Substitutions in a minibinder against a cytochrome oxidase subunit II copper A domain

The starting design is a 77-residue minibinder that lays one strand alongside a strand of its target, a cytochrome oxidase subunit II copper A binding domain-containing protein from the FCB group. All structures and binding effects here are computed rather than measured, so they may be mistaken.

Target sequence: MRSHIRFLLWGLILLGANGCPPALPPGPLRIQITGEEYTWQFRYPGPDGELQTDDDLTKPGEELHLPLGIEVEIELTSRDYIYTFALPHLDLHQVAVPDLTFALAFTPQTSGVFAFVGDQMCGFEHESLNGRVVVESPAAFVDWLAGP

Starting design: GEARAARLREVLRELAARADRDIDPDVTLHADDSITAELRYHNRKGHPARRSVRLPPDESLERSIEIIELLVEQIAQ

This is the structural model for those sequences.
Amino acid sequence: MRSHIRFLLWGLILLGANGCPPALPPGPLRIQITGEEYTWQFRYPGPDGELQTDDDLTKPGEELHLPLGIEVEIELTSRDYIYTFALPHLDLHQVAVPDLTFALAFTPQTSGVFAFVGDQMCGFEHESLNGRVVVESPAAFVDWLAGP
Amino acid sequence: GEARAARLREVLRELAARADRDIDPDVTLHADDSITAELRYHNRKGHPARRSVRLPPDESLERSIEIIELLVEQIAQ
Repeated sequence: MRSHIRFLLWGLILLGANGCPPALPPGPLRIQITGEEYTWQFRYPGPDGELQTDDDLTKPGEELHLPLGIEVEIELTSRDYIYTFALPHLDLHQVAVPDLTFALAFTPQTSGVFAFVGDQMCGFEHESLNGRVVVESPAAFVDWLAGP
Repeated sequence: GEARAARLREVLRELAARADRDIDPDVTLHADDSITAELRYHNRKGHPARRSVRLPPDESLERSIEIIELLVEQIAQ
């Protein structure tokens, strides 16, 4: 009666030993988004998988790249003003407040190019707070992250 | 410390229960006396989502309550 269980356990062990690890660690992938001077800075973990270490990767705040099917945790803060960061295609928004870290976690379900929208609480529209969200395969994401 | 975490846990549970959604609240007190308030729920497409905030050790109880009210409000929309 337990032969199916033994077979499955052997299969899982062999797949783990013979399969390549995913290009990314299993989630959540932690991404830090920091507002400063009406711009965003996106900070991704490097190969050690930890934020705020020597191998962190900083990208310009114009394009946010996310891996399809991998849970992400966006940690949002600010160095100066209160901002709002929004993902309208997901109906999600989050404030960025100095000296506080809010986190939003989800798993991207649809590949494509979408918008992110930012605002500053004083009512000025700043085009520099807007940009693109690129949801792509984990392999494409890793290739993008490794580039300049 | 523990009294602050317990009070915030009580408040967060109350806020989550009033929401027009099924929200699972959680409060964690860390060794440095900071507190994480977390809300687990399902988004409008039925997929798991989480929101949280880390409250510094020196944040007042009153301001901490205002911050977790904001956290819940971002889901209730």

Binder R50, S52 and R54, in the third strand, form backbone hydrogen bonds with target A105, A103 and T101. Binder V53, P56 and the second helix (I67, L70, L71) cover a hydrophobic patch made of target V95, L100 and F102. Around this, binder R50 forms salt bridges with target E71 and E73, and binder R44 with target D91. Every substitution below is in the binder and is judged against the reference, meaning the best design so far.

Changing D to S at position 26 makes no real difference to the calculation. This first-strand position has no steady contact with the target as either residue, so the starting design remains the reference.

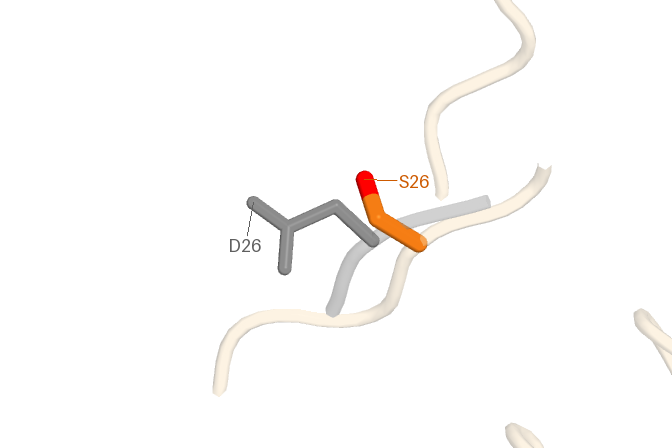
D to S at position 26, with no target residue near enough to draw; close-ups show the old side chain in gray, the new one in orange and target residues in blue. Each close-up shows one of several predicted models, with close polar atoms joined by dashes; the text follows the consensus of the predictions, so the two can differ.

S to N at position 52, together with L to Y at position 71, is strongly disfavored. Originally binder S52 pairs with the backbone of target A103, and binder L71 rests against target F102. The new design cannot be placed reliably on the target, so there are no new contacts to interpret and neither substitution can be singled out.

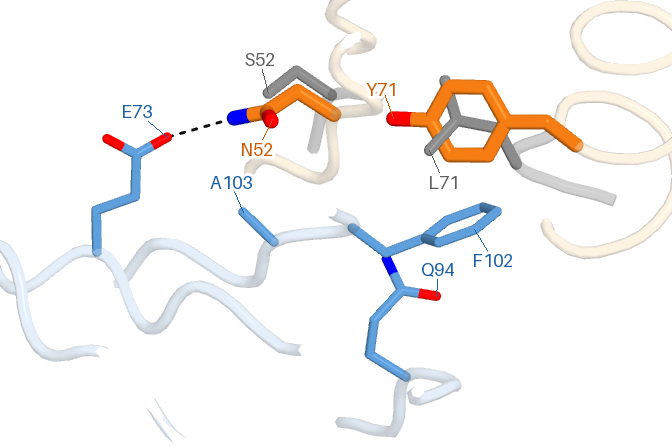
S to N at position 52 and L to Y at position 71, with target E73, Q94, F102 and A103.

The calculation disfavors R to H at position 50. Histidine keeps the backbone hydrogen bond and contact with target A105 but loses the salt bridges to target E71 and E73, while binder N43 gains a hydrogen bond to the backbone of target L90. A short, mostly neutral ring may suit this acidic spot less well than a flexible arginine.

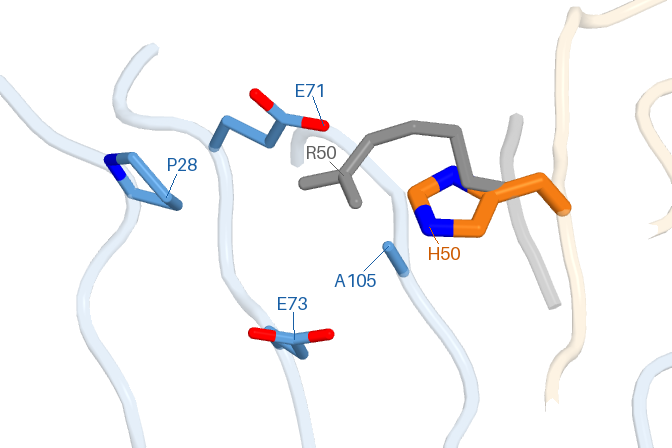
R to H at position 50, with target P28, E71, E73 and A105.

With H to N at position 47, the design comes out about level. Histidine lies against target Q109 and asparagine only grazes it, which suggests that this contact contributes little.

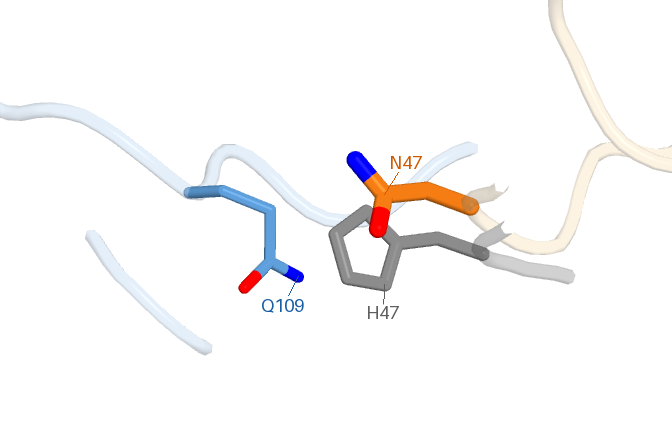
H to N at position 47, beside target Q109.

R to W at position 50 is heavily disfavored by the calculation. The contacts with target A105 survive and the salt bridges go, and new hydrogen bonds from binder N43 and R44 to target L90 and D91 do not compensate. Histidine loses the same bridges at a smaller cost, so the bulk of the indole may be an added problem.

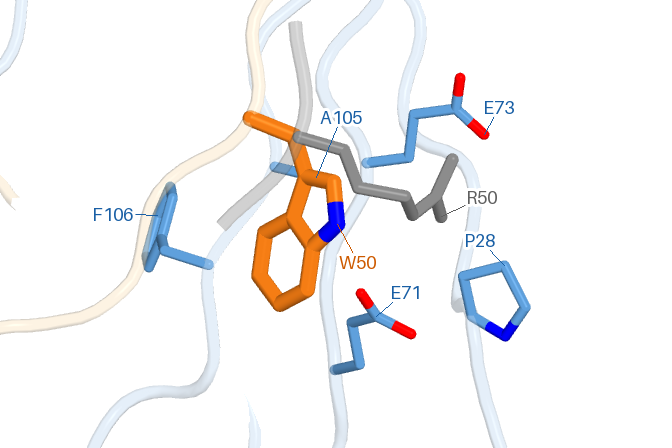
R to W at position 50, with target P28, E71, E73, A105 and F106.

Replacing R with K at position 44 is neutral. Lysine keeps the positive charge in this loop and reproduces both the packing and the salt bridge with target D91.

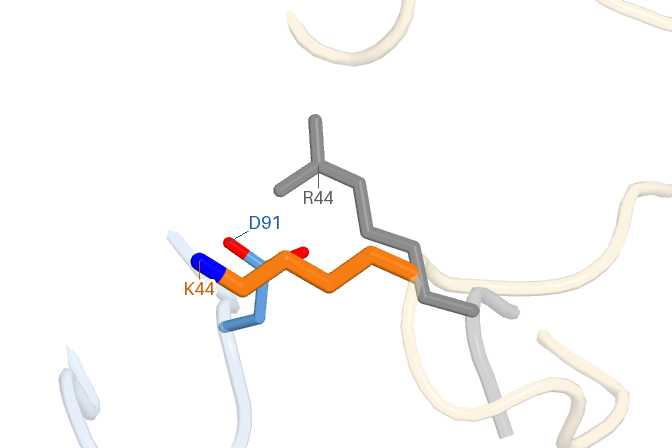
R to K at position 44, beside target D91.

The next design combines H to Q at position 47 with S to L at position 52 and is neither favored nor disfavored. Binder Q47 adds a hydrogen bond to the existing contact with target Q109. Binder L52 keeps the backbone bond to target A103 and now also leans against it. The extra contacts bring no net gain, and the pair is not kept.

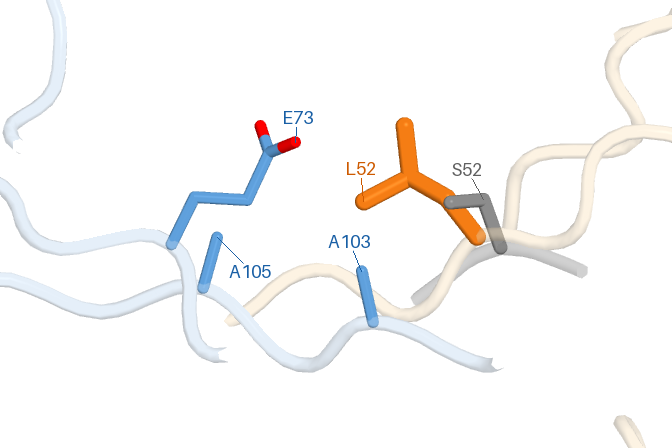
S to L at position 52, with target E73, A103 and A105.

S to E at position 52 is disfavored. Glutamate preserves the backbone bond and makes side-chain contact with target A103, but it brings a negative charge close to target E73. Repulsion is a plausible contributor, though the size and polarity of the side chain change too.

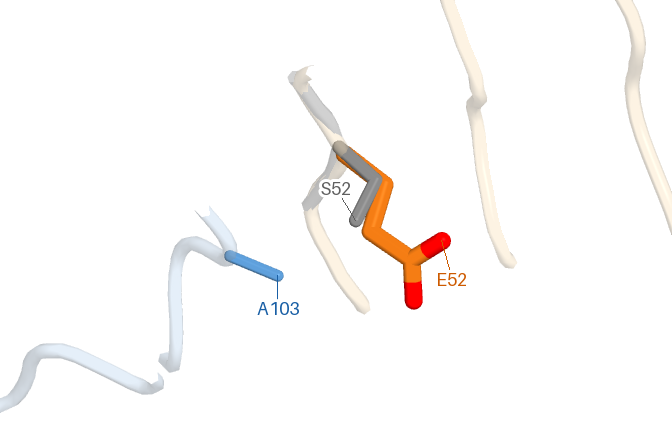
S to E at position 52, beside target A103.

The calculation is indifferent to L to I at position 70. This helix residue trades contact with target V95 for contact with target F102, so it apparently serves the same hydrophobic patch about equally well.

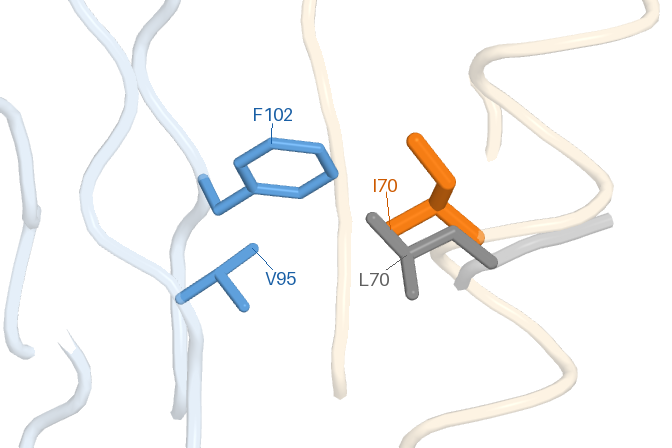
L to I at position 70, with target V95 and F102.

For V to A at position 53, the result is a disfavored design. Both residues touch target F102, but alanine probably covers less of the ring. It also has a weaker preference for strands than valine, which could matter in the middle of the paired segment.

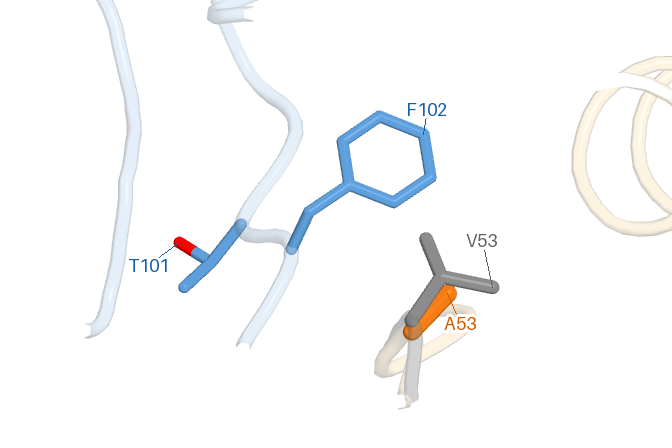
V to A at position 53, with target T101 and F102.

R to G at position 51 leaves the design roughly even with the reference. Arginine hydrogen bonds to target Q94 and the backbone of H93 and lies against L104, whereas glycine only brushes target T101 and F102. The binder also adopts a different pose, so this says little about what the arginine is worth in the original one.

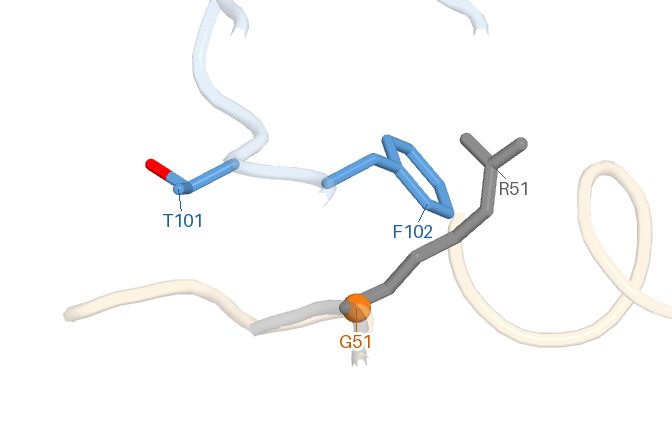
R to G at position 51, with target T101 and F102 and the old binder overlaid on the new pose.

Putting Q in place of S at position 52 is disfavored by the calculation. The backbone bond to target A103 is unchanged, and the contacts offer no clear cause. Since glutamine is neutral, charge cannot be the whole story at this position. Longer polar side chains may be awkward here, given that leucine is tolerated in its paired design.

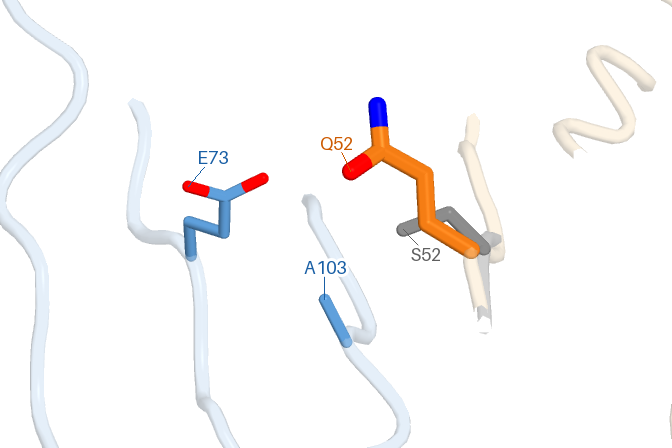
S to Q at position 52, with target E73 and A103.

H to I at position 47, made with I to T at position 67, is favored by the calculation. Position 47 moves from target Q109 to target L90, a natural partner for isoleucine, while binder T67 still touches target L100 and F102 as I67 does. Binder N43 gains hydrogen bonds to the backbones of target L90 and D91 and contact with L92, and binder R44 loses its salt bridge. Closer seating around target L90 may explain the gain, but neither substitution is tested alone. Both carry forward in the new reference.

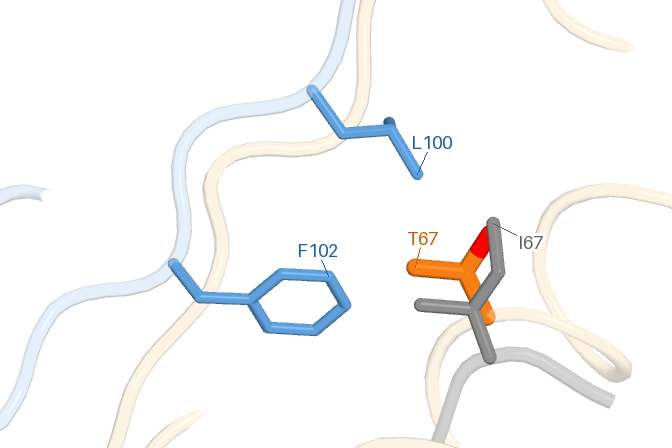
I to T at position 67, with target L100 and F102.

On that background, the calculation favors R to N at position 51. Asparagine keeps the hydrogen bond to the backbone of target H93 and gives up the contacts with Q94 and L104. Elsewhere, binder R44 regains its bridge to target D91, binder N43 leaves target L92, and binder R50 loses its bridge to target E73. The contacts do not readily explain the improvement, though a shorter side chain might make the H93 bond with less loss of flexibility. This design becomes the reference.

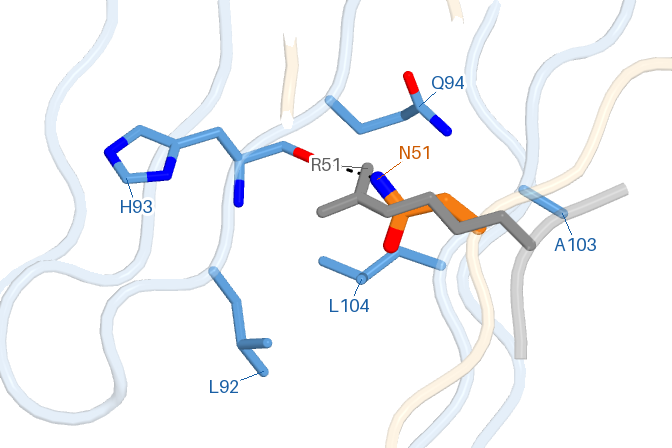
R to N at position 51, with target L92, H93, Q94, A103 and L104.

R to I at position 50 comes out essentially unchanged. Isoleucine keeps the backbone bond to target A105 but loses the packing there and the remaining salt bridge to target E71. A positive charge is therefore dispensable in this reference. The earlier penalties may reflect poorly fitting rings, or a background in which arginine also reaches target E73.

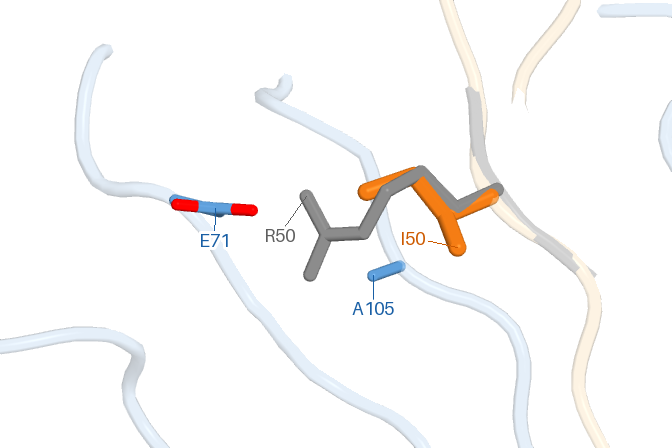
R to I at position 50, with target E71 and A105.

Pairing R to E at position 44 with E to D at position 59 draws no preference from the calculation. Binder E44 lies against target D91, replacing a salt bridge with like charges in close proximity, and loop position 59 only skims target L100 either way. Even a charge reversal is tolerated in this combination.

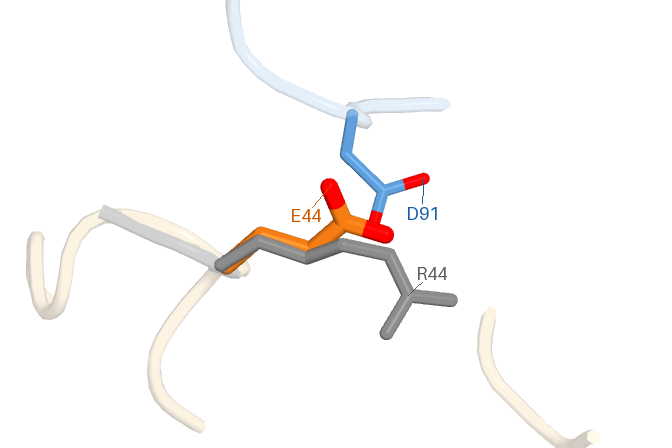
R to E at position 44, beside target D91.

R to K at position 44, now on the current reference, is again neutral. This time lysine has only a glancing contact with target D91, and the salt bridge disappears without an evident cost.

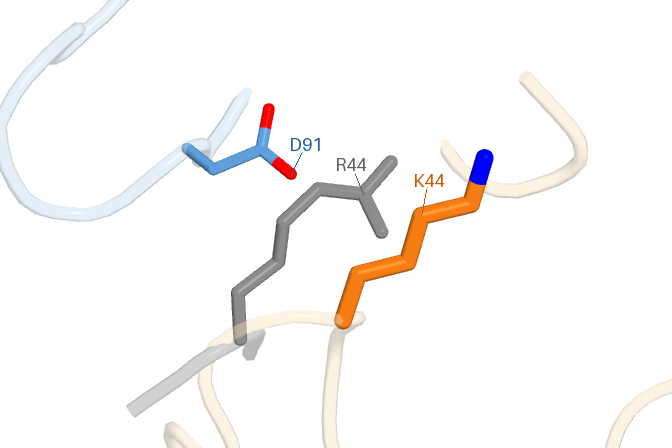
R to K at position 44 in the reference carrying I47, N51 and T67, beside target D91.

R to L at position 44 is also a draw. Leucine rests against target D91 but cannot form a salt bridge. With basic, acidic and hydrophobic residues all tolerated, the bridge seems to add little to predicted binding.

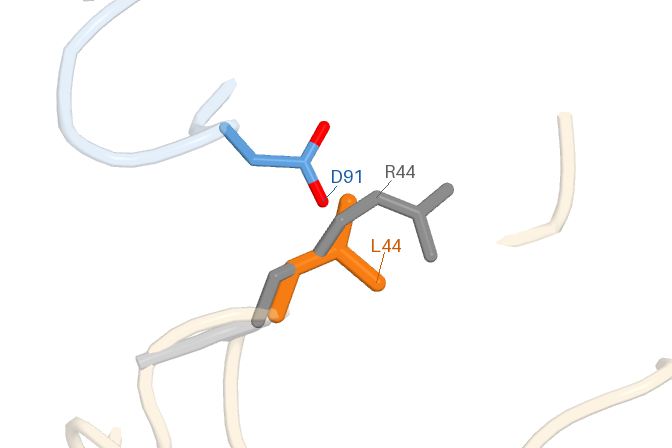
R to L at position 44, beside target D91.

The best design overall carries H to I at position 47, R to N at position 51 and I to T at position 67. The calculation strongly favors it over the start and models its interface with confidence.

Final design: GEARAARLREVLRELAARADRDIDPDVTLHADDSITAELRYHNRKGIPARNSVRLPPDESLERSIETIELLVEQIAQ

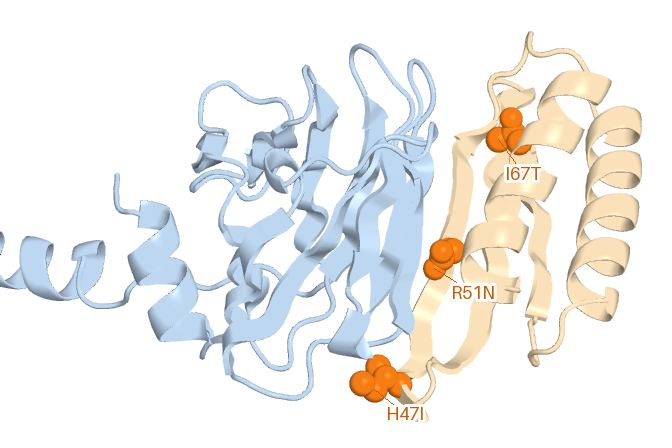
The final complex, with the target in pale blue, the binder in pale orange and the side chains that differ from the start as orange spheres.

For this target, the predictions favor a binder strand whose backbone at positions 50, 52 and 54 pairs with target A105, A103 and T101, next to a mostly hydrophobic cover for target V95, L100 and F102. That cover comes from binder V53, P56, T67, L70 and L71, with valine preferred to alanine at 53 and isoleucine acceptable at 70. Binder Q74 lies along target H93 to V95.

They also favor asparagine over arginine at 51, bonded to the backbone of target H93, and the combination of I47 and T67. In the final model, binder I47 and N43 meet target L90, and binder Y41 meets target L92. Position 50 accepts arginine or, in the final background, isoleucine, and position 44 is permissive. The substitutions the predictions advise against are histidine or tryptophan at 50, glutamate or glutamine at 52, alanine at 53, and N52 combined with Y71.